A lone phenylalanine sits in one of the helices of the target, a KfrA N-terminal DNA-binding domain-containing protein from Vibrionaceae.

Target sequence: MASQERTDQLIKLVKKAGSVRKAERIINDFKGVAPTKSSIDRALRGSGTDYSVQCIIDDLTNAIAMTNQD

The starting binder was a 125-residue nanobody: QVQLQESGGGLVQAGGSLRLSCAASGRTSSIEAMGWFRQAPGKEREFVAAILVVTGMTKYVDSVKGRFTISRDNSKNTVYLEMNSLKPEDTAVYYCGAIVPLKLGINRLSNYDYWGQGTQVTVSS

The predicted pose of the binder on its target:
């Protein structure tokens, strides 16, 4: 199970993206692939490993930052 | 709060190089991204480069790619802008900015919560 700290961090990031669907979309726009919506949903509920949740956190952090706002 | 202090500006000939520094002080642990913007006379402040604190990922405006490099010294809470192959068009006041809570787009001016006072860069032909 992933730590509560990682789960809480991911919840905040998904809120910044707007939704799980938007989170998946901006990750895909950023790197050409994304974790599935169901993988993100499970991670938000505290499922998964510390490693798998951290990968989503890093992807979403980068995707949020790199979203074009020109 | 967060205070930002730029340094390293000056006069340089076209084709030359310059290194800008931005030292952060105060509640620096809250900073999630830092970036450089520039403002030429009569123009709006425009994005140059930014770096994420946690991941180290960088973003550049197209006109500076390959010429400018942003980097960060985690131990000093200092961000650098290495500027090479400088052109007269790069002449501007360069401002350092910080994003406290991460927001959509580190290139967006309105996302920056704190600013330095700026340092002048002048590139002569």
């Amino acid at each position: 199970m992933a730590s509560q700290e990682r789960t809480d961090q991911l919840i905040k990031l998904v809120k910044k993206a707007g939704s799980v669907r938007k989170a998946e979309r901006i990750i895909n726009d950023f790197k050409g692939v994304a974790p599935t919506k169901s993988s993100i949903d499970r991670a938000l509920r505290g499922s998964g490993t510390d490693y798998s949740v951290q990968c989503i956190i890093d992807d979403l952090t980068n995707a949020i930052a790199m979203t074009n706002q020109d | 709060q967060v205070q930002l202090q730029e340094s390293g500006g000056g006069l340089v000939q076209a084709g030359g190089s310059l290194r800008l520094s931005c030292a952060a002080s105060g509640r620096t642990s809250s900073i999630e991204a830092m970036g450089w913007f520039r403002q030429a006379p009569g123009k709006e402040r425009e994005f140059v480069a930014a770096i994420l604190v946690v991941t180290g990922m960088t973003k550049y405006v197209d006109s500076v790619k390959g010429r400018f490099t942003i980097s960060r010294d985690n131990s000093k809470n200092t961000v650098y802008l290495e500027m090479n192959s400088l052109k007269p068009e790069d002449t501007a006041v360069y401002y350092c900015g910080a994003i406290v809570p991460l927001k959509l787009g580190i290139n967006r001016l309105s996302n920056y919560d704190y600013w330095g006072q700026g340092t002048q860069v002048t590139v002569s032909s």

Residues are numbered sequentially along each chain, without an antibody numbering scheme. Every structure and every effect on binding described here came from computation rather than experiment. The starting nanobody, which had no reliable modelled pose, was the first working design.

The first trial, Gly105Asp/Ile106Val in the binder's CDR3, weakened predicted affinity. It added a charge and shortened a hydrophobic side chain, but neither design docked convincingly, so no contact could explain the decline.

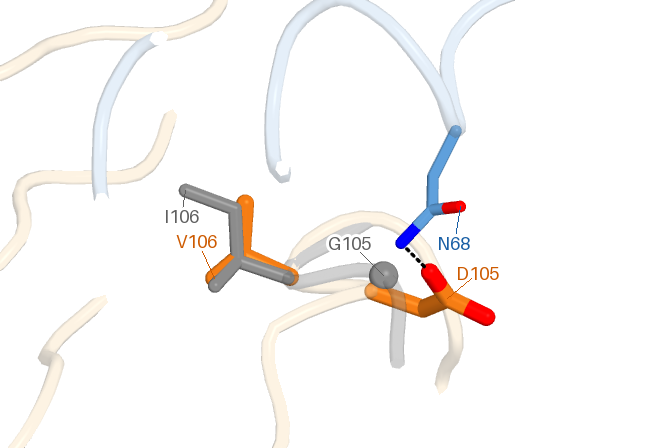
Gly105Asp/Ile106Val near target Asn68, with the old binder overlaid on the new pose, old side chains gray, new ones orange and target residues blue. The close-ups each come from a single predicted structure, whose polar contacts are dashed; only those that persist from model to model count as bonds in the text.

Lys103Trp/Leu104Val/Ile106Val was expected to bind less strongly than the working design. Trading a CDR3 charge for a large aromatic ring while trimming two aliphatic residues left the pose unresolved.

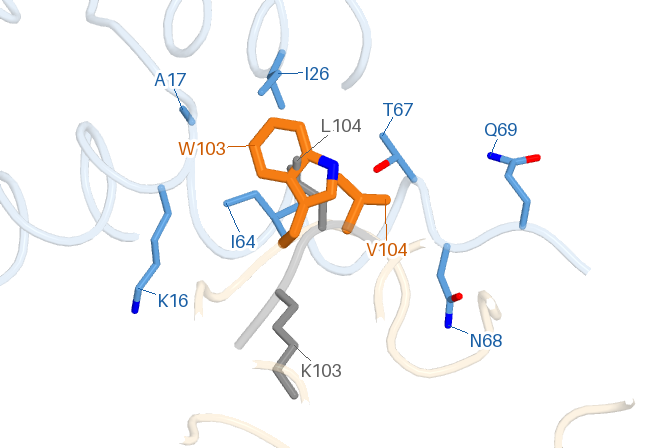
Lys103Trp/Leu104Val with target residues including Lys16, Ile26 and Ile64.

Leu52Asn/Lys59Ile/Gly105Lys bound less tightly in the model. It made one CDR2 position polar and another hydrophobic, and put a positive charge in CDR3, without yielding a dependable interface.

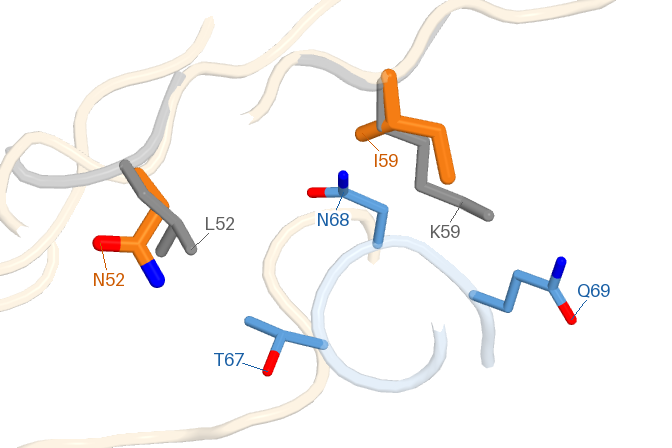
Leu52Asn/Lys59Ile near target Thr67, Asn68 and Gln69, with the old binder overlaid.

Leu102Ile/Gly105Gln rendered the nanobody a poorer predicted binder. Both substitutions could restrict CDR3, through branching near the backbone and the loss of a glycine, but there was no trustworthy pose to check this against.

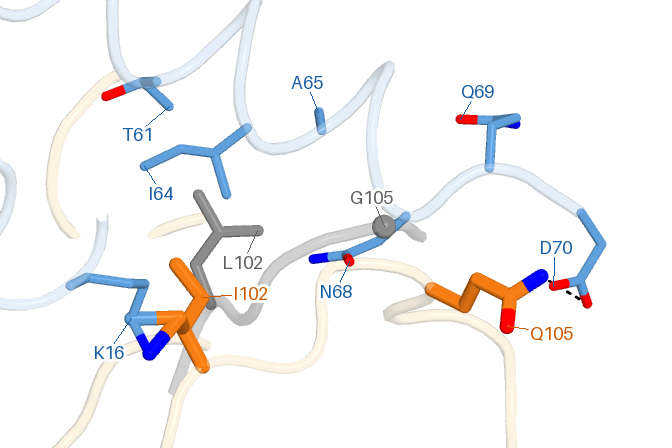
Leu102Ile/Gly105Gln with target residues including Lys16, Ile64 and Ala65.

Met57Ala/Leu102Phe appeared detrimental to computed binding. With a shorter side chain in CDR2 and an aromatic one in CDR3, the binder's placement remained uncertain.

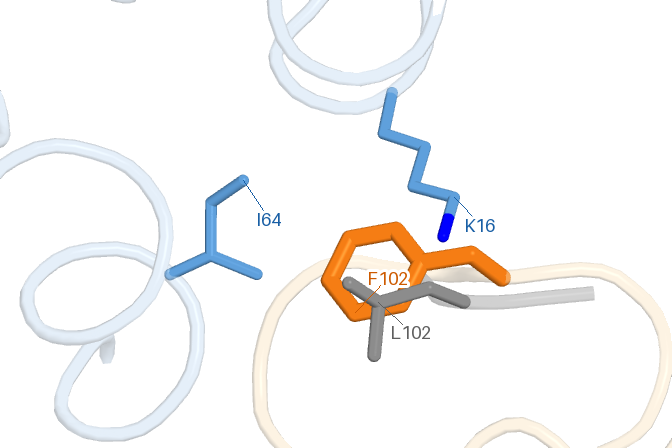
Leu102Phe near target Lys16 and Ile64, with the old binder overlaid.

Leu102Met/Ile106Tyr was predicted to show weaker binding. A flexible chain and a phenolic ring replaced two branched CDR3 residues, again without interpretable contacts. The starting sequence remained the working design.

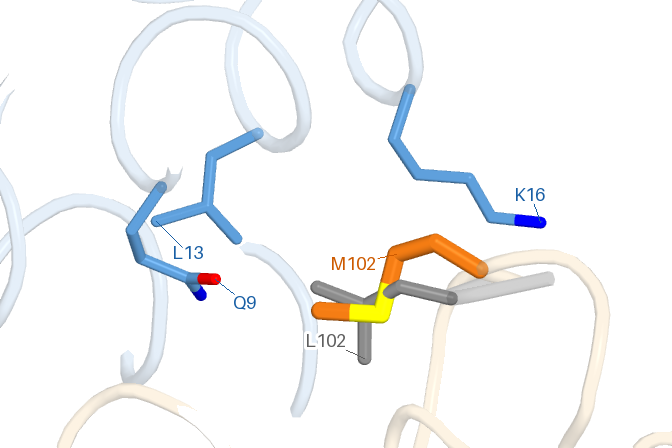
Leu102Met near target Gln9, Leu13 and Lys16, with the old binder overlaid.

Thr58Ile/Ile106Met improved predicted affinity and became the working design. A credible pose emerged, in which Met106 in CDR3 packed against target Ala65 and shared a backbone hydrogen bond with it, while Ile58 in CDR2 grazed target Met66. Nearby, binder Gly105 paired its backbone with that of target Ile64. Unbranched methionine may have let CDR3 settle against this helix end more easily, although the two substitutions were not tested separately.

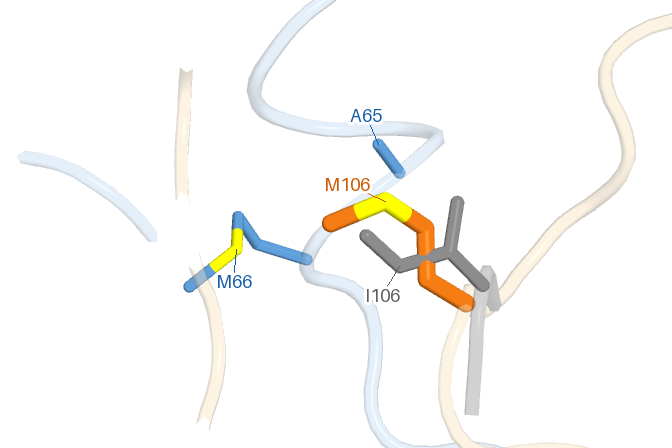
Ile106Met with target Ala65 and Met66.

Ile58Val/Gly105Ser was computed to bind far less strongly than the new working design. Ile58 had touched target Met66 only lightly, while Gly105 had supplied the hydrogen bond to Ile64; afterwards, no reliable pose remained. Even a small side chain at 105 might obstruct such a close backbone approach, but the valine could also have been responsible.

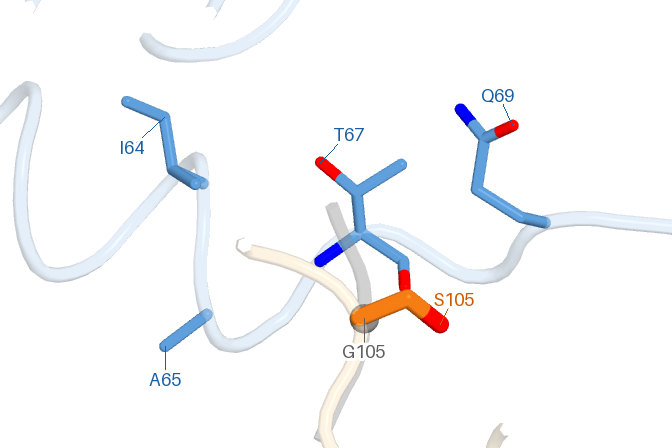
Gly105Ser overlaid on the earlier pose, with target Ile64, Ala65, Thr67 and Gln69.

Val54Ala/Leu102Lys/Gly105Tyr bound much less tightly in the model, and its docking became uncertain. Val54 in CDR2 had merely brushed target Thr61. Leu102 had done more, packing on Thr61, Ile64 and Ala65 and hydrogen-bonding through its backbone to Lys16. A lysine would plausibly suit neither that largely nonpolar patch nor the neighboring positive charge, and tyrosine may have crowded position 105.

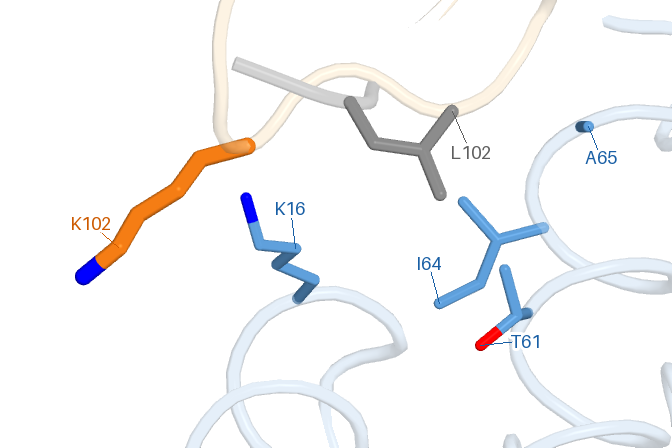
Leu102Lys overlaid on the earlier pose, with target Lys16, Thr61, Ile64 and Ala65.

Ile58Val/Leu104Tyr/Gly105Ala made predicted binding far weaker. Leu104 had rested against target Ile64 and Thr67, beside the backbone bond from Gly105, while Ile58 skimmed Met66. The variant had no dependable pose, perhaps because it enlarged two adjacent residues in a close-fitting stretch of CDR3.

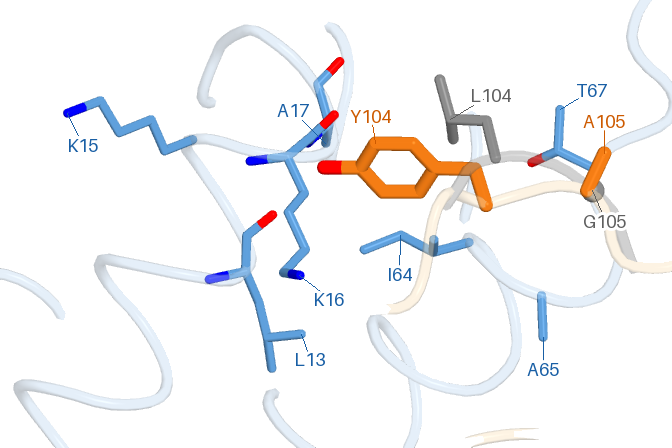
Leu104Tyr/Gly105Ala overlaid on the earlier pose, with target residues including Lys16, Ile64 and Thr67.

Leu104Glu/Gly105Arg appeared highly detrimental to modelled binding. Charged side chains replaced both residues that had met target Ile64 at this point in the loop, and the pose dissolved. Burying charge against a hydrocarbon surface is costly, which may have contributed. Since position 58 was untouched, changing this CDR3 pair was enough to undo the interface.

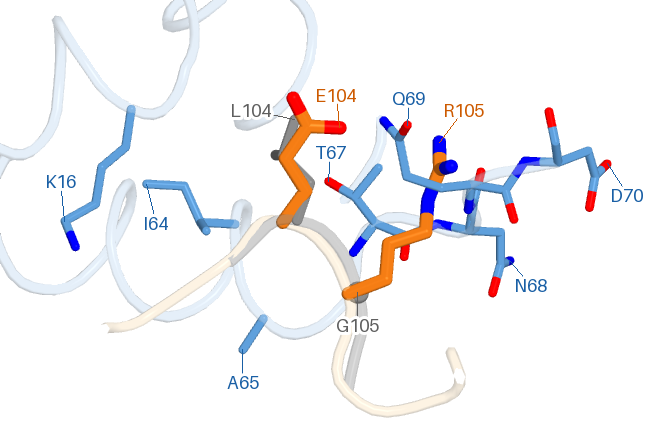
Leu104Glu/Gly105Arg overlaid on the earlier pose, with target residues including Ile64, Thr67 and Asp70.

Val100Thr/Asn107His/Leu109Arg, all in CDR3, was predicted to show stronger binding and was carried forward. Positions 100 and 109 made no consistent target contact before or after, and His107 only brushed target Thr67 and Asn68, where Asn107 had hydrogen-bonded to Asn68. However, two unchanged binder residues gained hydrogen bonds to the target backbone, Lys59 to Met66 and Arg108 to Gln69. The benefit may therefore have been indirect, through a repositioned loop.

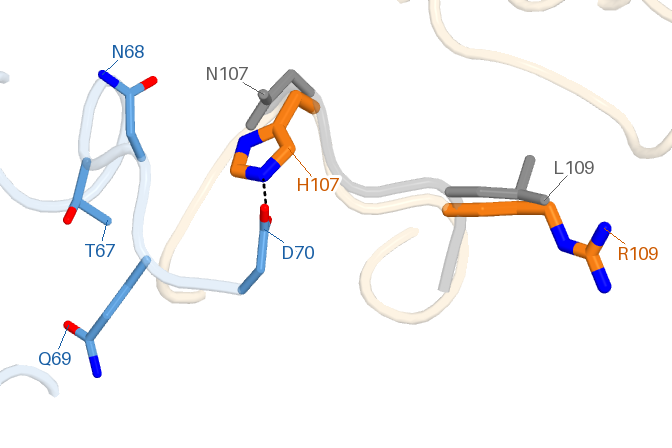
Asn107His/Leu109Arg with target Thr67, Asn68, Gln69 and Asp70.

Met57Leu/Ile58Tyr in CDR2 lowered predicted affinity. Leu57 packed on target Phe30, Asn62 and Met66, as methionine had, and Tyr58 made the same glancing contact with Met66 as isoleucine. Elsewhere, binder Leu52 stopped packing on Thr61, and binder Thr55 on Asn62. The new shapes may have nudged CDR2, though the contacts offered no firm explanation.

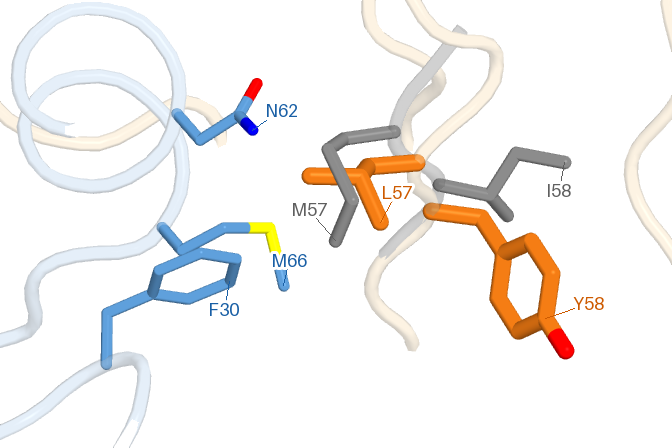
Met57Leu/Ile58Tyr with target Phe30, Asn62 and Met66.

Thr55Gly/Pro101Asp was expected to bind more strongly and became the working design. Pro101 in CDR3 had scarcely reached target Lys16, whereas Asp101 formed a salt bridge with it. Gly55 in CDR2 gave up threonine's hydrogen bond and packing with Asn62, and Leu52 lost its packing on Thr61, so those contacts seemed dispensable. The charge pair was a plausible source of the gain, as was greater backbone freedom in either loop.

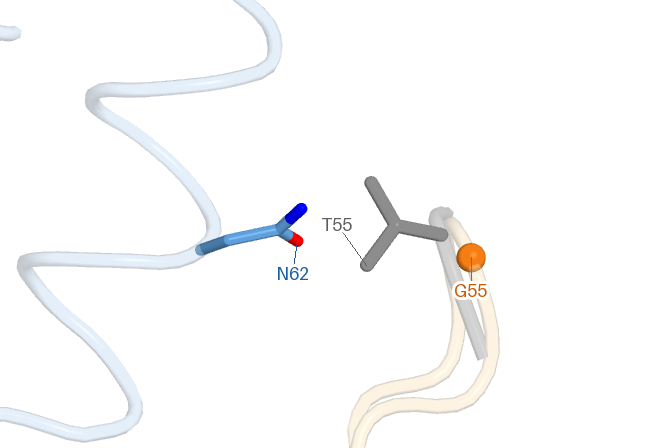
Thr55Gly with target Asn62.

Ile58Val/Leu104Ile/His107Tyr bound far less tightly in the model, with no reliable pose. Leu104 had packed on target Ile64, Thr67 and Asp70, while Ile58 and His107 had made only light contacts. Isoleucine keeps leucine's hydrophobicity but branches earlier, so shape may have mattered at 104. Yet Ile58Val had now featured in three severe declines and could not be ruled out.

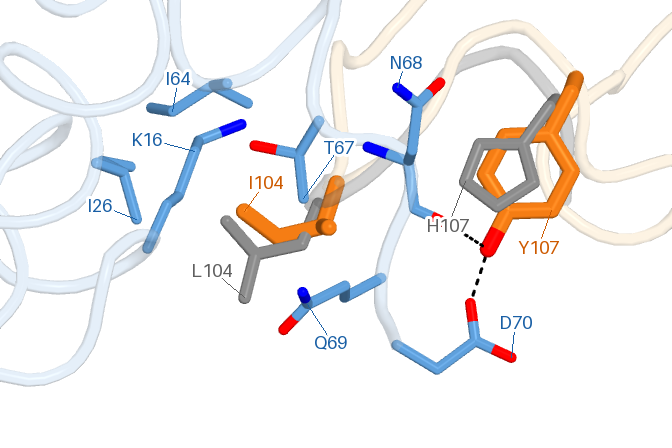
Leu104Ile/His107Tyr with target residues including Ile64, Thr67, Asn68 and Asp70.

Ile58Arg/Asp101Asn left the binder about equally potent in the prediction, and the working design was kept. Arg58 grazed target Met66 as isoleucine had, and Asn101 replaced the salt bridge to Lys16 with a hydrogen bond. Unless the substitutions offset each other, a neutral polar partner served that lysine about as well as a charged one.

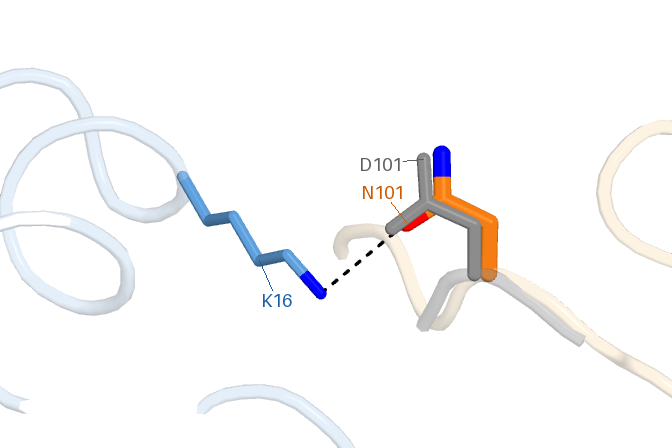
Asp101Asn with target Lys16.

The best design overall combined Thr58Ile/Ile106Met, Val100Thr/Asn107His/Leu109Arg and Thr55Gly/Pro101Asp. Its predicted binding was far better than that of the starting nanobody, although the modelled interface carried only moderate confidence.

Final sequence: QVQLQESGGGLVQAGGSLRLSCAASGRTSSIEAMGWFRQAPGKEREFVAAILVVGGMIKYVDSVKGRFTISRDNSKNTVYLEMNSLKPEDTAVYYCGAITDLKLGMHRRSNYDYWGQGTQVTVSS

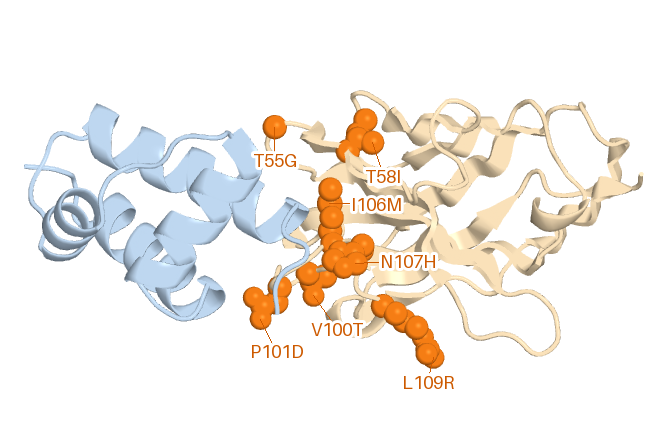
The final complex, with the target pale blue, the binder pale orange and side chains that differ from the start as orange spheres.

Against this target, the predictions favored a CDR3 lying close along the end of the last helix. Binder Leu102 and Leu104 supplied aliphatic packing around target Ile64, while Gly105 and Met106 made backbone hydrogen bonds to Ile64 and Ala65. Polar residues flanked this core: an aspartate, or possibly an asparagine, at 101 for target Lys16, and Arg108 for the backbone of Asn68 and the charge of Asp70. From CDR2, hydrophobic Met57 covered target Phe30, Asn62 and Met66, Leu52 packed on Ala65, and Lys59 hydrogen-bonded to Asn68 and the Met66 backbone.

The predictions disfavored variants with any tested replacement of Gly105, a charged or reshaped side chain at 102 or 104, or valine at 58, even though arginine was tolerated there. Because every substitution came with others, these are cautions drawn from combinations. The safest modelled approach was to preserve the leucine and glycine core of CDR3 and vary the residues around it.